The target is a nucleotidyltransferase domain-containing protein from Cytophagales, possibly a single domain of the full protein.

Target sequence: MTSLQQITSEFKQSMLRLYGDQLAQVILYGSYARGDYNAESDVDLAVVLHIERVERWREVERIAPVVVDLSVKYNCLISPIVLEASRLNGSQNLFIRHVRQEGIAL

The site spans a helix running through Val60 to Val72, a strand from Leu77 to Pro80, and loops carrying Glu40 to Asp42, Asn75 and Cys76. Our binder is an antibody Fv.

Starting design: VH: QVQLVQSGAEVQKPGASVKVSCKASGYTSRLYLVNWVRQATGQGLEWMGWMWPELGLPGYAQKFQGRVTLTRNTSISTAYMELTSLRSEDTAVYYCATSQLKSRETLFLLNYWGQGTLVTVSS VL: DIQLTQSPSSLSASVGDSVTITCRASQGISSGLAWYQQRPGKVPEVLIYAASSLQSGVPSRFSGSGSGTDFTLTISSLQPEDVATYYCQKTNDYDGTFGQGTRLEIK

A model of the two together, with the target as the first chain:
Amino acid sequence: MTSLQQITSEFKQSMLRLYGDQLAQVILYGSYARGDYNAESDVDLAVVLHIERVERWREVERIAPVVVDLSVKYNCLISPIVLEASRLNGSQNLFIRHVRQEGIAL
Amino acid sequence: QVQLVQSGAEVQKPGASVKVSCKASGYTSRLYLVNWVRQATGQGLEWMGWMWPELGLPGYAQKFQGRVTLTRNTSISTAYMELTSLRSEDTAVYYCATSQLKSRETLFLLNYWGQGTLVTVSS
Amino acid sequence: DIQLTQSPSSLSASVGDSVTITCRASQGISSGLAWYQQRPGKVPEVLIYAASSLQSGVPSRFSGSGSGTDFTLTISSLQPEDVATYYCQKTNDYDGTFGQGTRLEIK
């Protein structure tokens, strides 16, 4: 099992523990999803929630210990974003479209 | 050689806010944390929280939750601590100090300290 | 957040004495504890990390021991420059709480 598979599995399990039924999915995106990563690339992860409006600041604070723990354990940068499931599915924002189009559901 | 340079002393009135800056230099790794610690005159050290500047990820001591906001500007390698609803009890020297992301055991080991910023809250 | 209680709050000793400062955590913290020295008018400096590891450049007369809830800093041959306040600090598990400090004076 690759380090990426270990990282993404542990991250998803932690999100399930934090969010339970509020967790819609976890998406790998960016260079690891495209396959053009290198040793210095961040592991880009989107945490998608079943809530009407995400306050990014508050959710980032909540998940920060998980991100730090895994980054220390695997000696890499894990870079999260948090967004609403409705926004993932409906937004025309270029960044969200890229996450939707290139992302790999975990 | 890691250096942390903080903004100058502040005098504020009760109810106001203060924002202290901490410019970090000499780091070659993105795997470090900025911690904030304060010390009132003749009192002990009080840990306020931490921030991972590279990713903008903060954490707060329970006592300060809701009054402290930790932010950063990565383009100028500067971390910020903003404290709101100031009281006379908030009069203290505020330090930034950095730790390295090397192990969970030493996550908040504060190897490098800024010079401190005196914040005085008086009417 | 946990509570770290240092004992004694202050002490006075003579040059050459051995002194012991203790730090007790309200719950187990494994070996995630550091000791700092703060000389008057100076910023704190690390003495001991991971409960017992000596920081580079710190004299070997400083030593740390303990794990779990009970920790000890020992200065085995007190020198005049050791006049300071000493702090323990939890360094793991997202809680960086300090003990209240121990002020050391030379008689």
């Amino acid at each position: 099992m690759t380090s990426l598979q270990q990282i993404t599995s542990e991250f998803k399990q932690s999100m399930l523990r934090l969010y339970g039924d509020q967790l819609a999915q976890v998406i790998l995106y960016g260079s690891y999803a495209r396959g053009d990563y290198n040793a210095e690339s961040d592991v880009d992860l989107a945490v998608v929630l079943h809530i009407e409006r995400v306050e990014r600041w508050r959710e980032v604070e909540r998940i920060a210990p998980v991100v730090v723990d895994l980054s220390v354990k695997y000696n890499c940068l894990i870079s999260p974003i948090v967004l609403e499931a409705s926004r993932l599915n409906g937004s025309q924002n270029l960044f969200i479209r890229h996450v939707r189009q290139e992302g790999i559901a975990l | 050689q890691v250096q942390l340079v903080q903004s100058g002393a502040e005098v504020q009135k009760p109810g106001a806010s203060v924002k202290v800056s901490c410019k970090a230099s000499g780091y070659t790794s993105r795997l470090y944390l900025v911690n904030w610690v304060r010390q009132a005159t003749g009192q002990g050290l009080e840990w306020m929280g931490w921030m991972w500047p590279e990713l903008g990820l903060p954490g707060y001591a329970q006592k300060f939750q809701g009054r402290v906001t930790l932010t950063r500007n990565t383009s100028i390698s500067t971390a910020y601590m903003e404290l709101t609803s100031l009281r006379s009890e908030d009069t203290a020297v505020y330090y930034c100090a950095t730790s390295q992301l090397k192990s969970r055991e030493t996550l908040f080991l504060l190897n490098y300290w800024g010079q401190g910023t005196l914040v005085t809250v008086s009417s | 957040d946990i509570q770290l209680t240092q004992s004694p709050s202050s002490l006075s000793a003579s040059v050459g004495d051995s002194v012991t400062i203790t730090c007790r955590a309200s719950q187990g913290i494994s070996s995630g504890l550091a000791w700092y020295q703060q000389r008057p008018g100076k910023v704190p400096e690390v003495l001991i990390y991971a409960a017992s590891s000596l920081q580079s450049g710190v004299p070997s007369r400083f030593s740390g021991s303990g794990s779990g809830t009970d920790f000890t800093l020992t200065i085995s041959s007190l020198q005049p420059e050791d006049v300071a306040t000493y702090y323990c600090q939890k360094t793991n598990d997202y809680d960086g709480t300090f003990g209240q400090g121990t002020r050391l004076e030379i008689k």

Numbering runs sequentially along each chain. Binder residues are marked heavy or light, and all others are the target's. Every structure and outcome here is computed from modelled interfaces, not measured. Each step alters the template, our best design so far.

We begin with arginine in place of heavy Pro58, and glycine in place of both heavy Leu101 and light Tyr94. The proline rests on the target's Trp57, the leucine on Val72, and the tyrosine against Pro65, Val68 and Asp69, with hydrogen bonds to Pro65 and Asp69. Would binding be unaffected?

Prediction: No, binding would drop. No reliable pose emerges. Glycine plausibly strips away packing and loosens both loops, though the three changes cannot be separated.

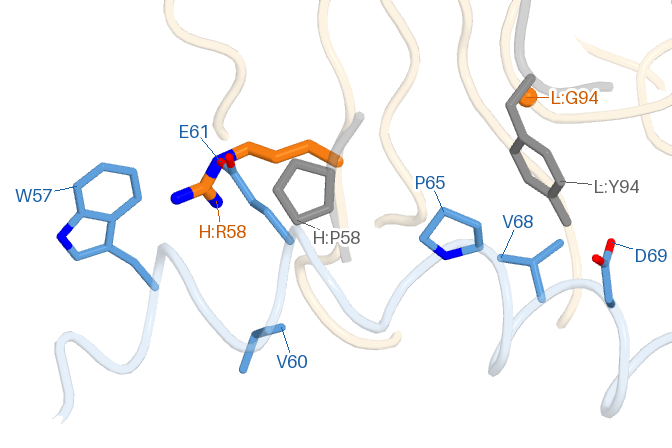
Glycine at light 94 and arginine at heavy 58 near the target's Trp57, Pro65 and Asp69, with old side chains gray, new ones orange and target residues blue. Each close-up shows one of several predicted models, with close polar atoms joined by dashes; the text goes by what most predictions agree on, which may be fewer bonds.

Will glutamate in place of heavy Leu57, alanine in place of heavy Leu101 and tryptophan in place of light Tyr94 strengthen binding? Heavy Leu57 lies against the target's Ala64 and Val67; the other two hold the helix as before.

Prediction: No, binding is far weaker, and the model cannot place the antibody with confidence. Pressing a charge against nonpolar helix residues is one likely cost.

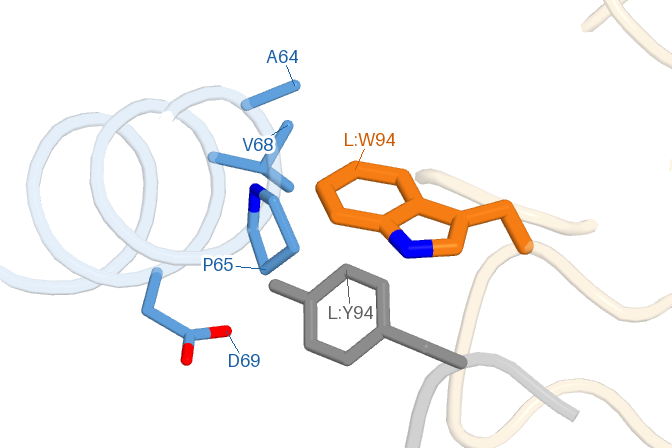
Tryptophan at light 94 beside the target's Pro65, Val68 and Asp69.

Suppose we introduce aspartate in place of heavy Leu31, which touches the target's Leu77, with tyrosine in place of heavy Leu101 and tryptophan in place of light Tyr94, both on the helix. What happens to binding?

Prediction: Binding decreases sharply. With the pose uncertain, we can only infer that aspartate suits Leu77 poorly or that the larger rings crowd the helix.

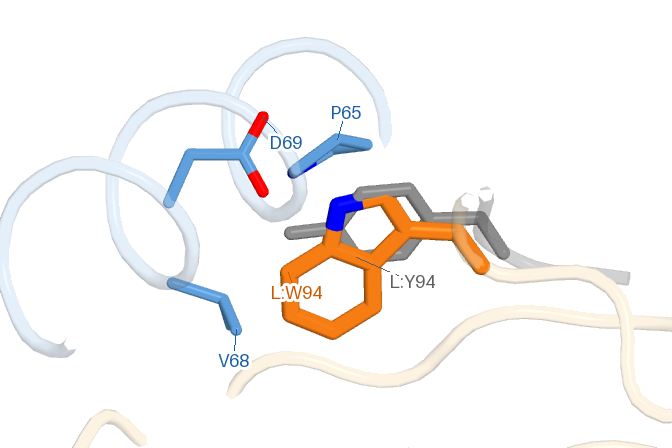
Tryptophan at light 94, laid onto the template's pose, near the target's Pro65, Val68 and Asp69.

Heavy Arg30 hydrogen-bonds to the backbone of the target's Glu40, pairs with Asp42 and touches Leu77. Heavy Trp52 covers Val68, Ser71 and Leu77. Would threonine in place of this arginine and tyrosine in place of this tryptophan leave binding unaffected?

Prediction: No, binding would drop, and no dependable arrangement appears. Threonine lacks the charge and reach for the acidic loop, and tyrosine offers less surface, so either may contribute.

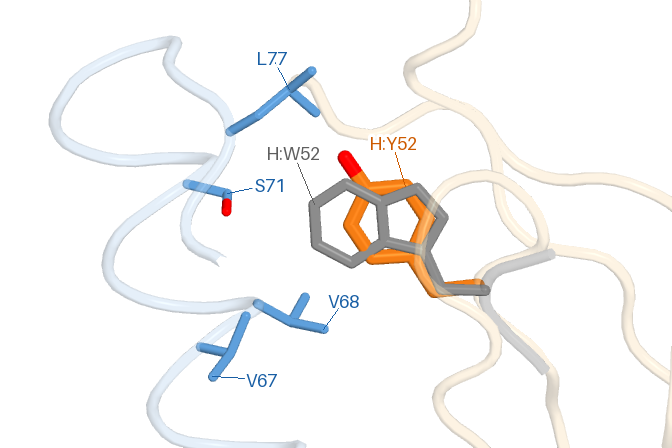
Tyrosine at heavy 52 by the target's Val68, Ser71 and Leu77.

Now take arginine in place of heavy Leu31, isoleucine in place of heavy Leu101 and leucine in place of heavy Asn111. The first two touch the target's Leu77 and Val72 respectively; the third has no lasting contact. Will the antibody engage more strongly?

Prediction: Yes, more strongly, and this becomes the template. Heavy Arg31 hydrogen-bonds to the backbone of Ser71 and Cys76. Heavy Ile101 only grazes Val72, heavy Leu111 stays clear of the target, and heavy Glu54 loses its contact with Leu77. Arginine's long reach to backbone carbonyls near the helix end is an appealing explanation, but it is not tested alone.

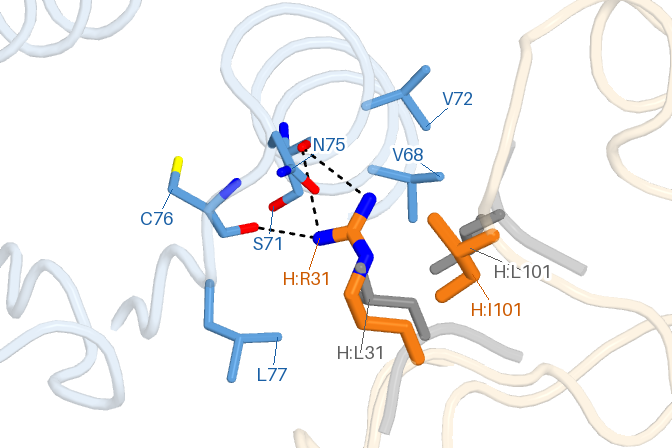
Arginine at heavy 31 and isoleucine at heavy 101 near the target's Ser71, Val72, Cys76 and Leu77.

What happens with phenylalanine in place of heavy Leu57 and tyrosine in place of heavy Leu107? These leucines meet the target's helix, the first at Ala64 and Val67, the second at Val68.

Prediction: Binding decreases steeply, with no trustworthy pose. Both replacements offer hydrophobic surface, so the trouble may be shape: rigid rings need room that leucine does not.

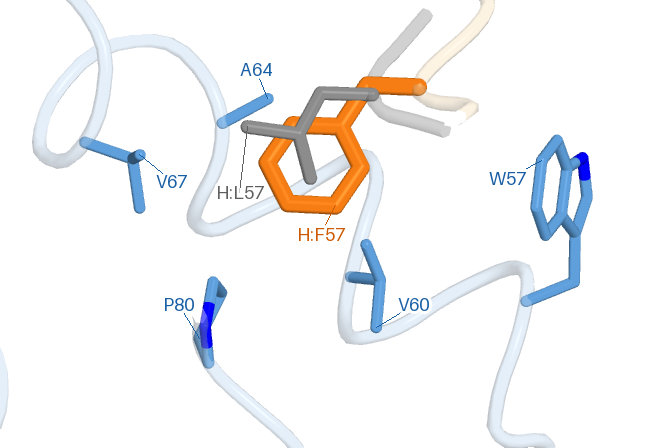
Phenylalanine at heavy 57 near the target's Val60, Ala64, Val67 and Pro80.

Consider histidine in place of heavy Trp52, phenylalanine in place of heavy Leu57 and leucine in place of heavy Arg104. The first two cover the target's helix, and the arginine forms a salt bridge with Asp69. Is binding unaffected?

Prediction: No, it would drop a long way. The complex is too uncertain to inspect, but leucine cannot keep the salt bridge, and histidine is smaller and more polar than tryptophan.

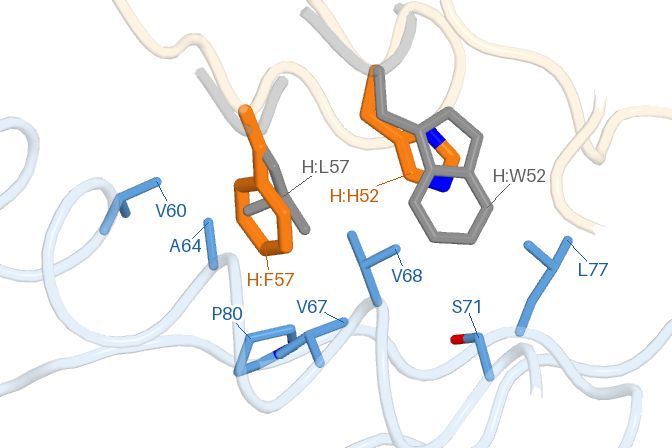
Phenylalanine at heavy 57 and histidine at heavy 52 by the target's Ala64, Val67, Val68 and Ser71.

Will alanine in place of heavy Arg31, valine in place of heavy Pro58 and glutamate in place of heavy Ile101 tighten binding? The arginine bonds to the target's backbone at Ser71 and Cys76, the proline brushes Val60, Glu61 and Ala64, and the isoleucine skims Val72.

Prediction: No, binding is much weaker, and the placement is unresolved. Alanine cannot make the arginine's hydrogen bonds, and glutamate may be unwelcome beside Val72.

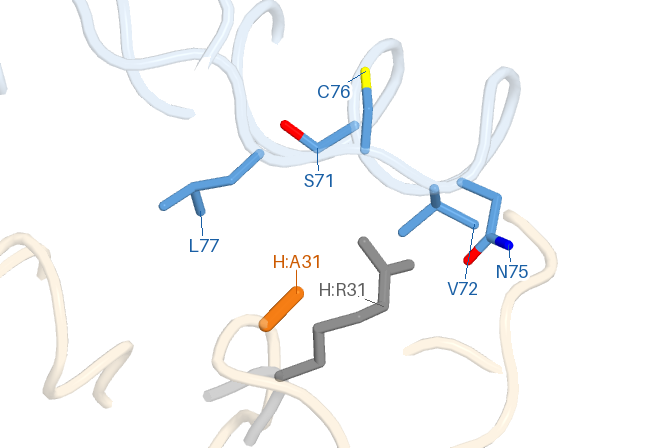
Alanine at heavy 31 near the target's Ser71, Asn75 and Cys76.

Next comes asparagine in place of heavy Leu55, which rests on the target's Ser79, and proline in place of heavy Gln100, which makes no persistent contact. What happens to binding?

Prediction: Binding increases greatly, and we carry both changes forward. Heavy Asn55 keeps the Ser79 contact and hydrogen-bonds to the backbone of Ile78. Heavy Arg31 gives up its bond to Cys76 but gains bonds to the Ser71 and Asn75 side chains. Heavy Arg30 now leans on Glu40, while heavy Trp52 leaves Leu77. An amide suits exposed strand backbone, and heavy Pro100, still off the target, may stiffen its loop. Either or both could explain the gain.

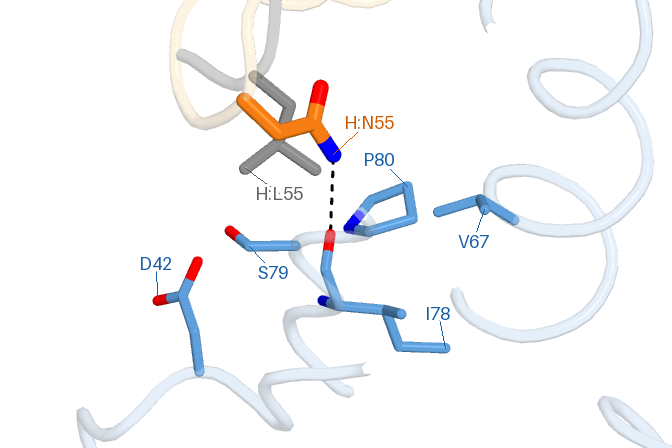
Asparagine at heavy 55 beside the target's Ile78, Ser79 and Pro80.

In this template, heavy Arg30 makes a salt bridge and backbone hydrogen bond with the target's Glu40 and touches Leu77, while light Tyr94 still bonds to Pro65 and Asp69. Would asparagine in place of heavy Arg30 and tryptophan in place of light Tyr94 leave binding unaffected?

Prediction: No, binding would fall markedly. The asparagine just reaches Leu77 and loses Glu40. The tryptophan sits on Pro65 and Val68 but makes none of tyrosine's hydrogen bonds. Heavy Trp52 trades Val67 for Leu77, and heavy Arg31 and Ile101 each lose a contact with Ser71. Packing alone apparently cannot replace the polar anchors.

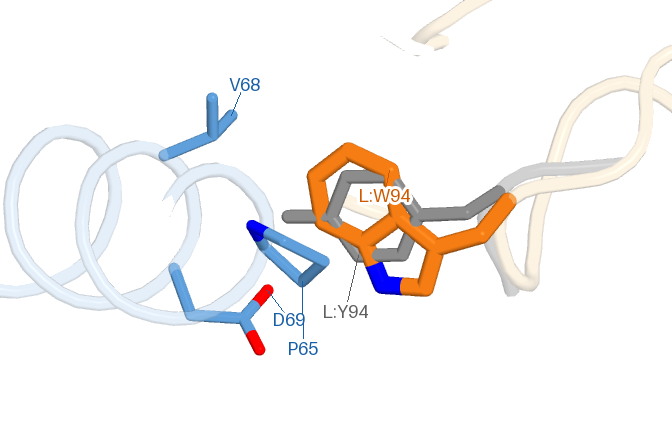
Tryptophan at light 94 with the target's Pro65, Val68 and Asp69.

Will glutamate in place of heavy Arg31, with tryptophan in place of both heavy Leu57 and light Tyr94, give a stronger grip? The arginine bonds to the target's Ser71 and Asn75, the leucine nestles among Val60, Ala64, Val67 and Pro80, and the tyrosine holds Pro65 and Asp69.

Prediction: No, a far weaker one, without a credible pose. Glutamate cannot donate arginine's hydrogen bonds, and tryptophan may overfill the leucine's niche.

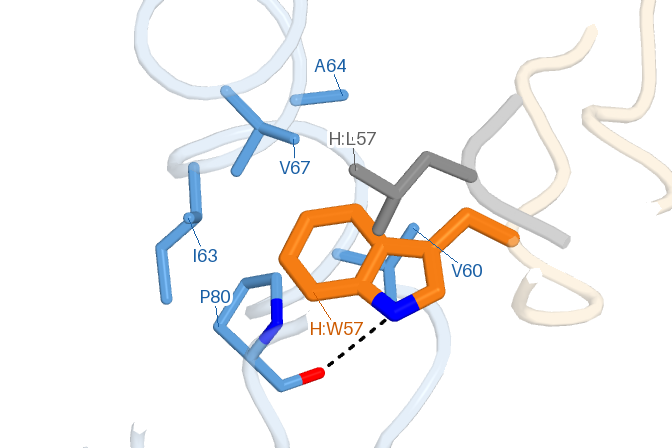
Tryptophan at heavy 57 among the target's Val60, Ala64, Val67 and Pro80.

Heavy Arg30 pairs with the target's Glu40, and heavy Arg104 with Asp69. What happens with glutamate in place of the first and tyrosine in place of the second?

Prediction: Binding decreases heavily. The model settles on no clear complex, but neither replacement can form these salt bridges, and glutamate probably repels the acidic loop.

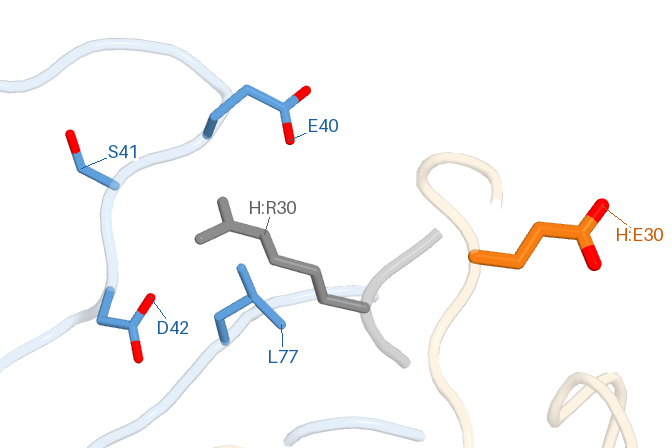
Glutamate at heavy 30, laid onto the template's pose, near the target's Glu40 and Asp42.

Try lysine in place of heavy Arg30, glutamate in place of heavy Asn55 and arginine in place of heavy Leu57. The old residues meet the target's Glu40, the Ile78 backbone and the niche by Val67, respectively. Does binding stay the same?

Prediction: No, it would drop substantially, and the geometry is in doubt. Lysine keeps the charge, but glutamate lacks asparagine's hydrogen-bond donor and arginine brings charge into a nonpolar spot. We cannot say which matters most.

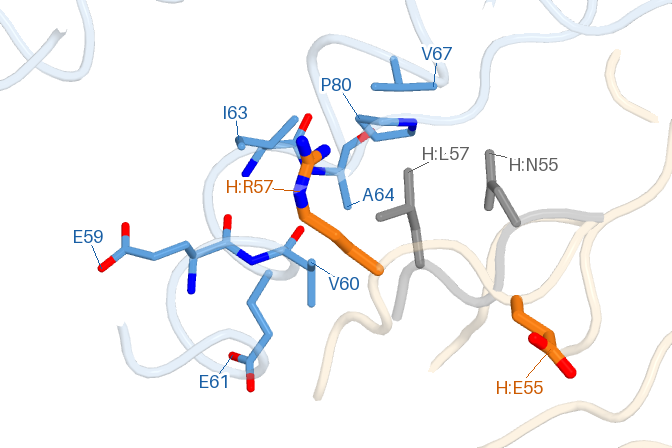
Arginine at heavy 57 and glutamate at heavy 55, laid onto the template's pose, near the target's Val60, Ala64, Val67 and Pro80.

Will serine in place of heavy Arg31, methionine in place of heavy Leu57 and phenylalanine in place of light Tyr94 bind more strongly? These positions currently contact the target's Ser71 and Asn75, the Val67 niche, and Pro65, Val68 and Asp69, in that order.

Prediction: No, much less strongly, with no convincing fit. Serine is probably too short to stand in for arginine, and phenylalanine lacks tyrosine's hydrogen-bonding hydroxyl.

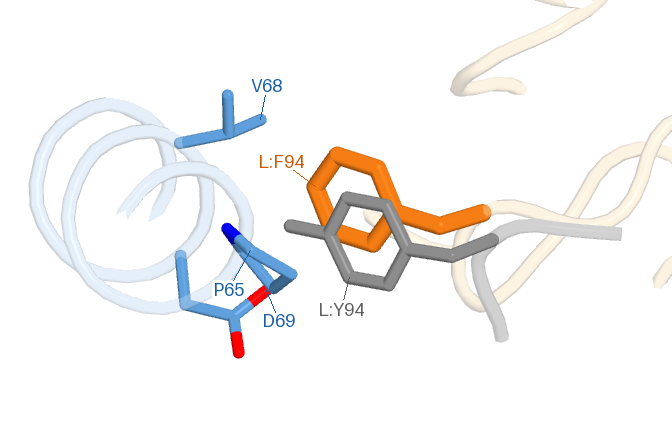
Phenylalanine at light 94, laid onto the template's pose, by the target's Pro65, Val68 and Asp69.

Heavy Leu107 and light Tyr94 both lie against the target's Val68, and the tyrosine also bonds to Pro65 and Asp69. What happens with methionine in place of the leucine and valine in place of the tyrosine?

Prediction: Binding decreases greatly. Methionine keeps Val68 and adds Ala64, but valine merely brushes Glu61. Heavy Gln65, Ile101 and Arg104 pick up packing contacts, while heavy Arg30 and Arg31 lose some of their hold. The antibody seems to shift, perhaps for want of the tyrosine's anchoring.

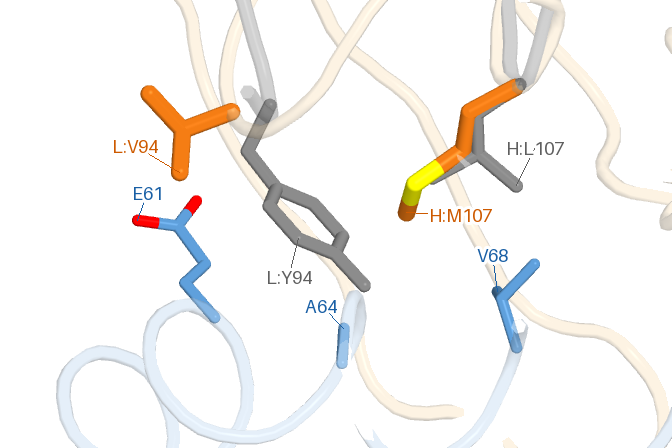
Valine at light 94 and methionine at heavy 107, with the old binder laid onto the new pose, near the target's Glu61, Ala64 and Val68.

Heavy Glu54 sits against the like-charged Asp42 of the target, heavy Asn55 bonds to Ile78, and heavy Pro58 skims the helix. Would arginine in place of heavy Glu54, leucine in place of heavy Asn55 and isoleucine in place of heavy Pro58 leave binding unaffected?

Prediction: No, binding would drop steeply, although the arginine forms a salt bridge with Asp42. Leucine lies on Ile78 and Ser79 without the hydrogen bond, and isoleucine grazes Glu61. Heavy Arg30 loses packing on Glu40 and Leu77, heavy Trp52 regains Leu77, and heavy Arg31 swaps a Ser71 bond for one to Cys76. The new charge pair apparently cannot offset the losses.

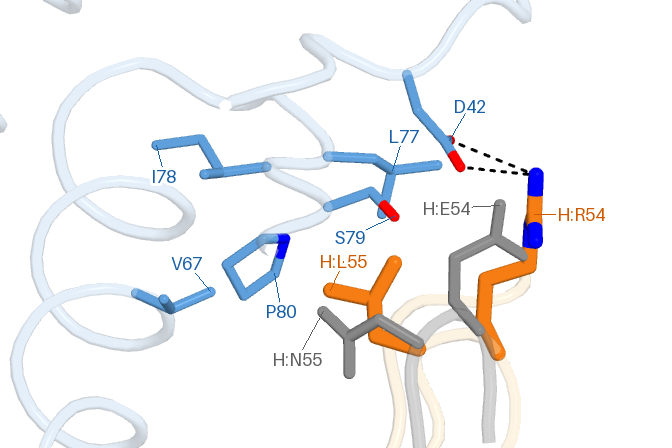
Leucine at heavy 55 and arginine at heavy 54 beside the target's Asp42, Ile78 and Ser79.

Will isoleucine in place of heavy Leu33, glycine in place of heavy Lys102 and tyrosine in place of light Asp93 strengthen binding? The lysine lightly touches the target's Val72, and the others have no regular contact.

Prediction: No, binding is far weaker, and no firm pose results. The contacts do not explain this; altered loop shape is one possibility.

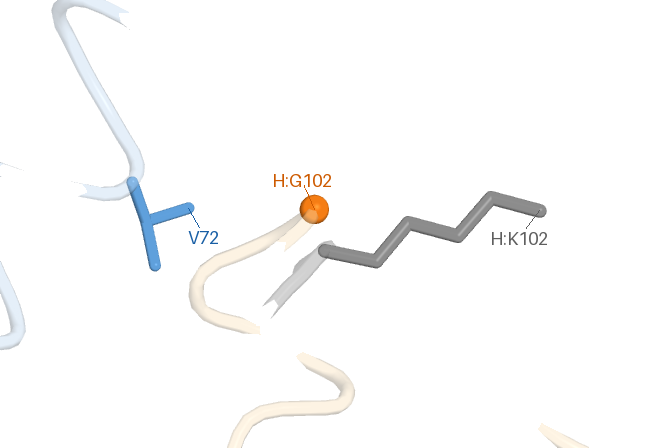
Glycine at heavy 102 near the target's Val72.

The best design therefore comes from the fifth and ninth steps, carrying heavy Arg31, Asn55, Pro100, Ile101 and Leu111. It has a confidently modelled interface and is predicted to bind far better than the start.

Final design: VH: QVQLVQSGAEVQKPGASVKVSCKASGYTSRRYLVNWVRQATGQGLEWMGWMWPENGLPGYAQKFQGRVTLTRNTSISTAYMELTSLRSEDTAVYYCATSPIKSRETLFLLLYWGQGTLVTVSS VL: DIQLTQSPSSLSASVGDSVTITCRASQGISSGLAWYQQRPGKVPEVLIYAASSLQSGVPSRFSGSGSGTDFTLTISSLQPEDVATYYCQKTNDYDGTFGQGTRLEIK

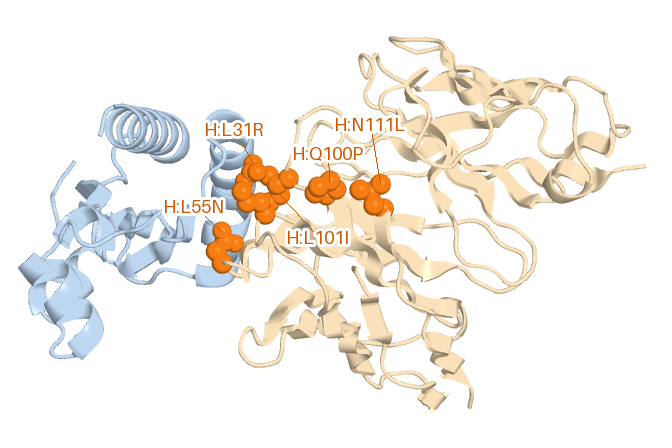
The whole final complex, with the target pale blue, the binder pale orange and side chains that differ from the start as orange spheres.

So what does this target want? Since changes always come in groups, the evidence for any one position is indirect. The predictions favor a snug hydrophobic center: heavy Trp50, Trp52 and Leu107 over the target's Val68, heavy Leu57 among Val60, Ala64, Val67 and Pro80, and heavy Ile101 by Val72.

Around it they favor polar side chains of the right reach. Heavy Arg30 and Arg104 supply positive charge for Glu40 and Asp69, heavy Arg31 bonds to Ser71 and Asn75, and the amide of heavy Asn55 meets the Ile78 backbone. Light Tyr94 offers both a ring and a hydroxyl at Pro65 and Asp69. Heavy Tyr60 and Gln65, never varied, contact Glu61.

The predictions argue against rings or charges at heavy 57, short or acidic residues at heavy 30 and 31, replacing light Tyr94, and giving up existing hydrogen bonds for extra packing or a new salt bridge.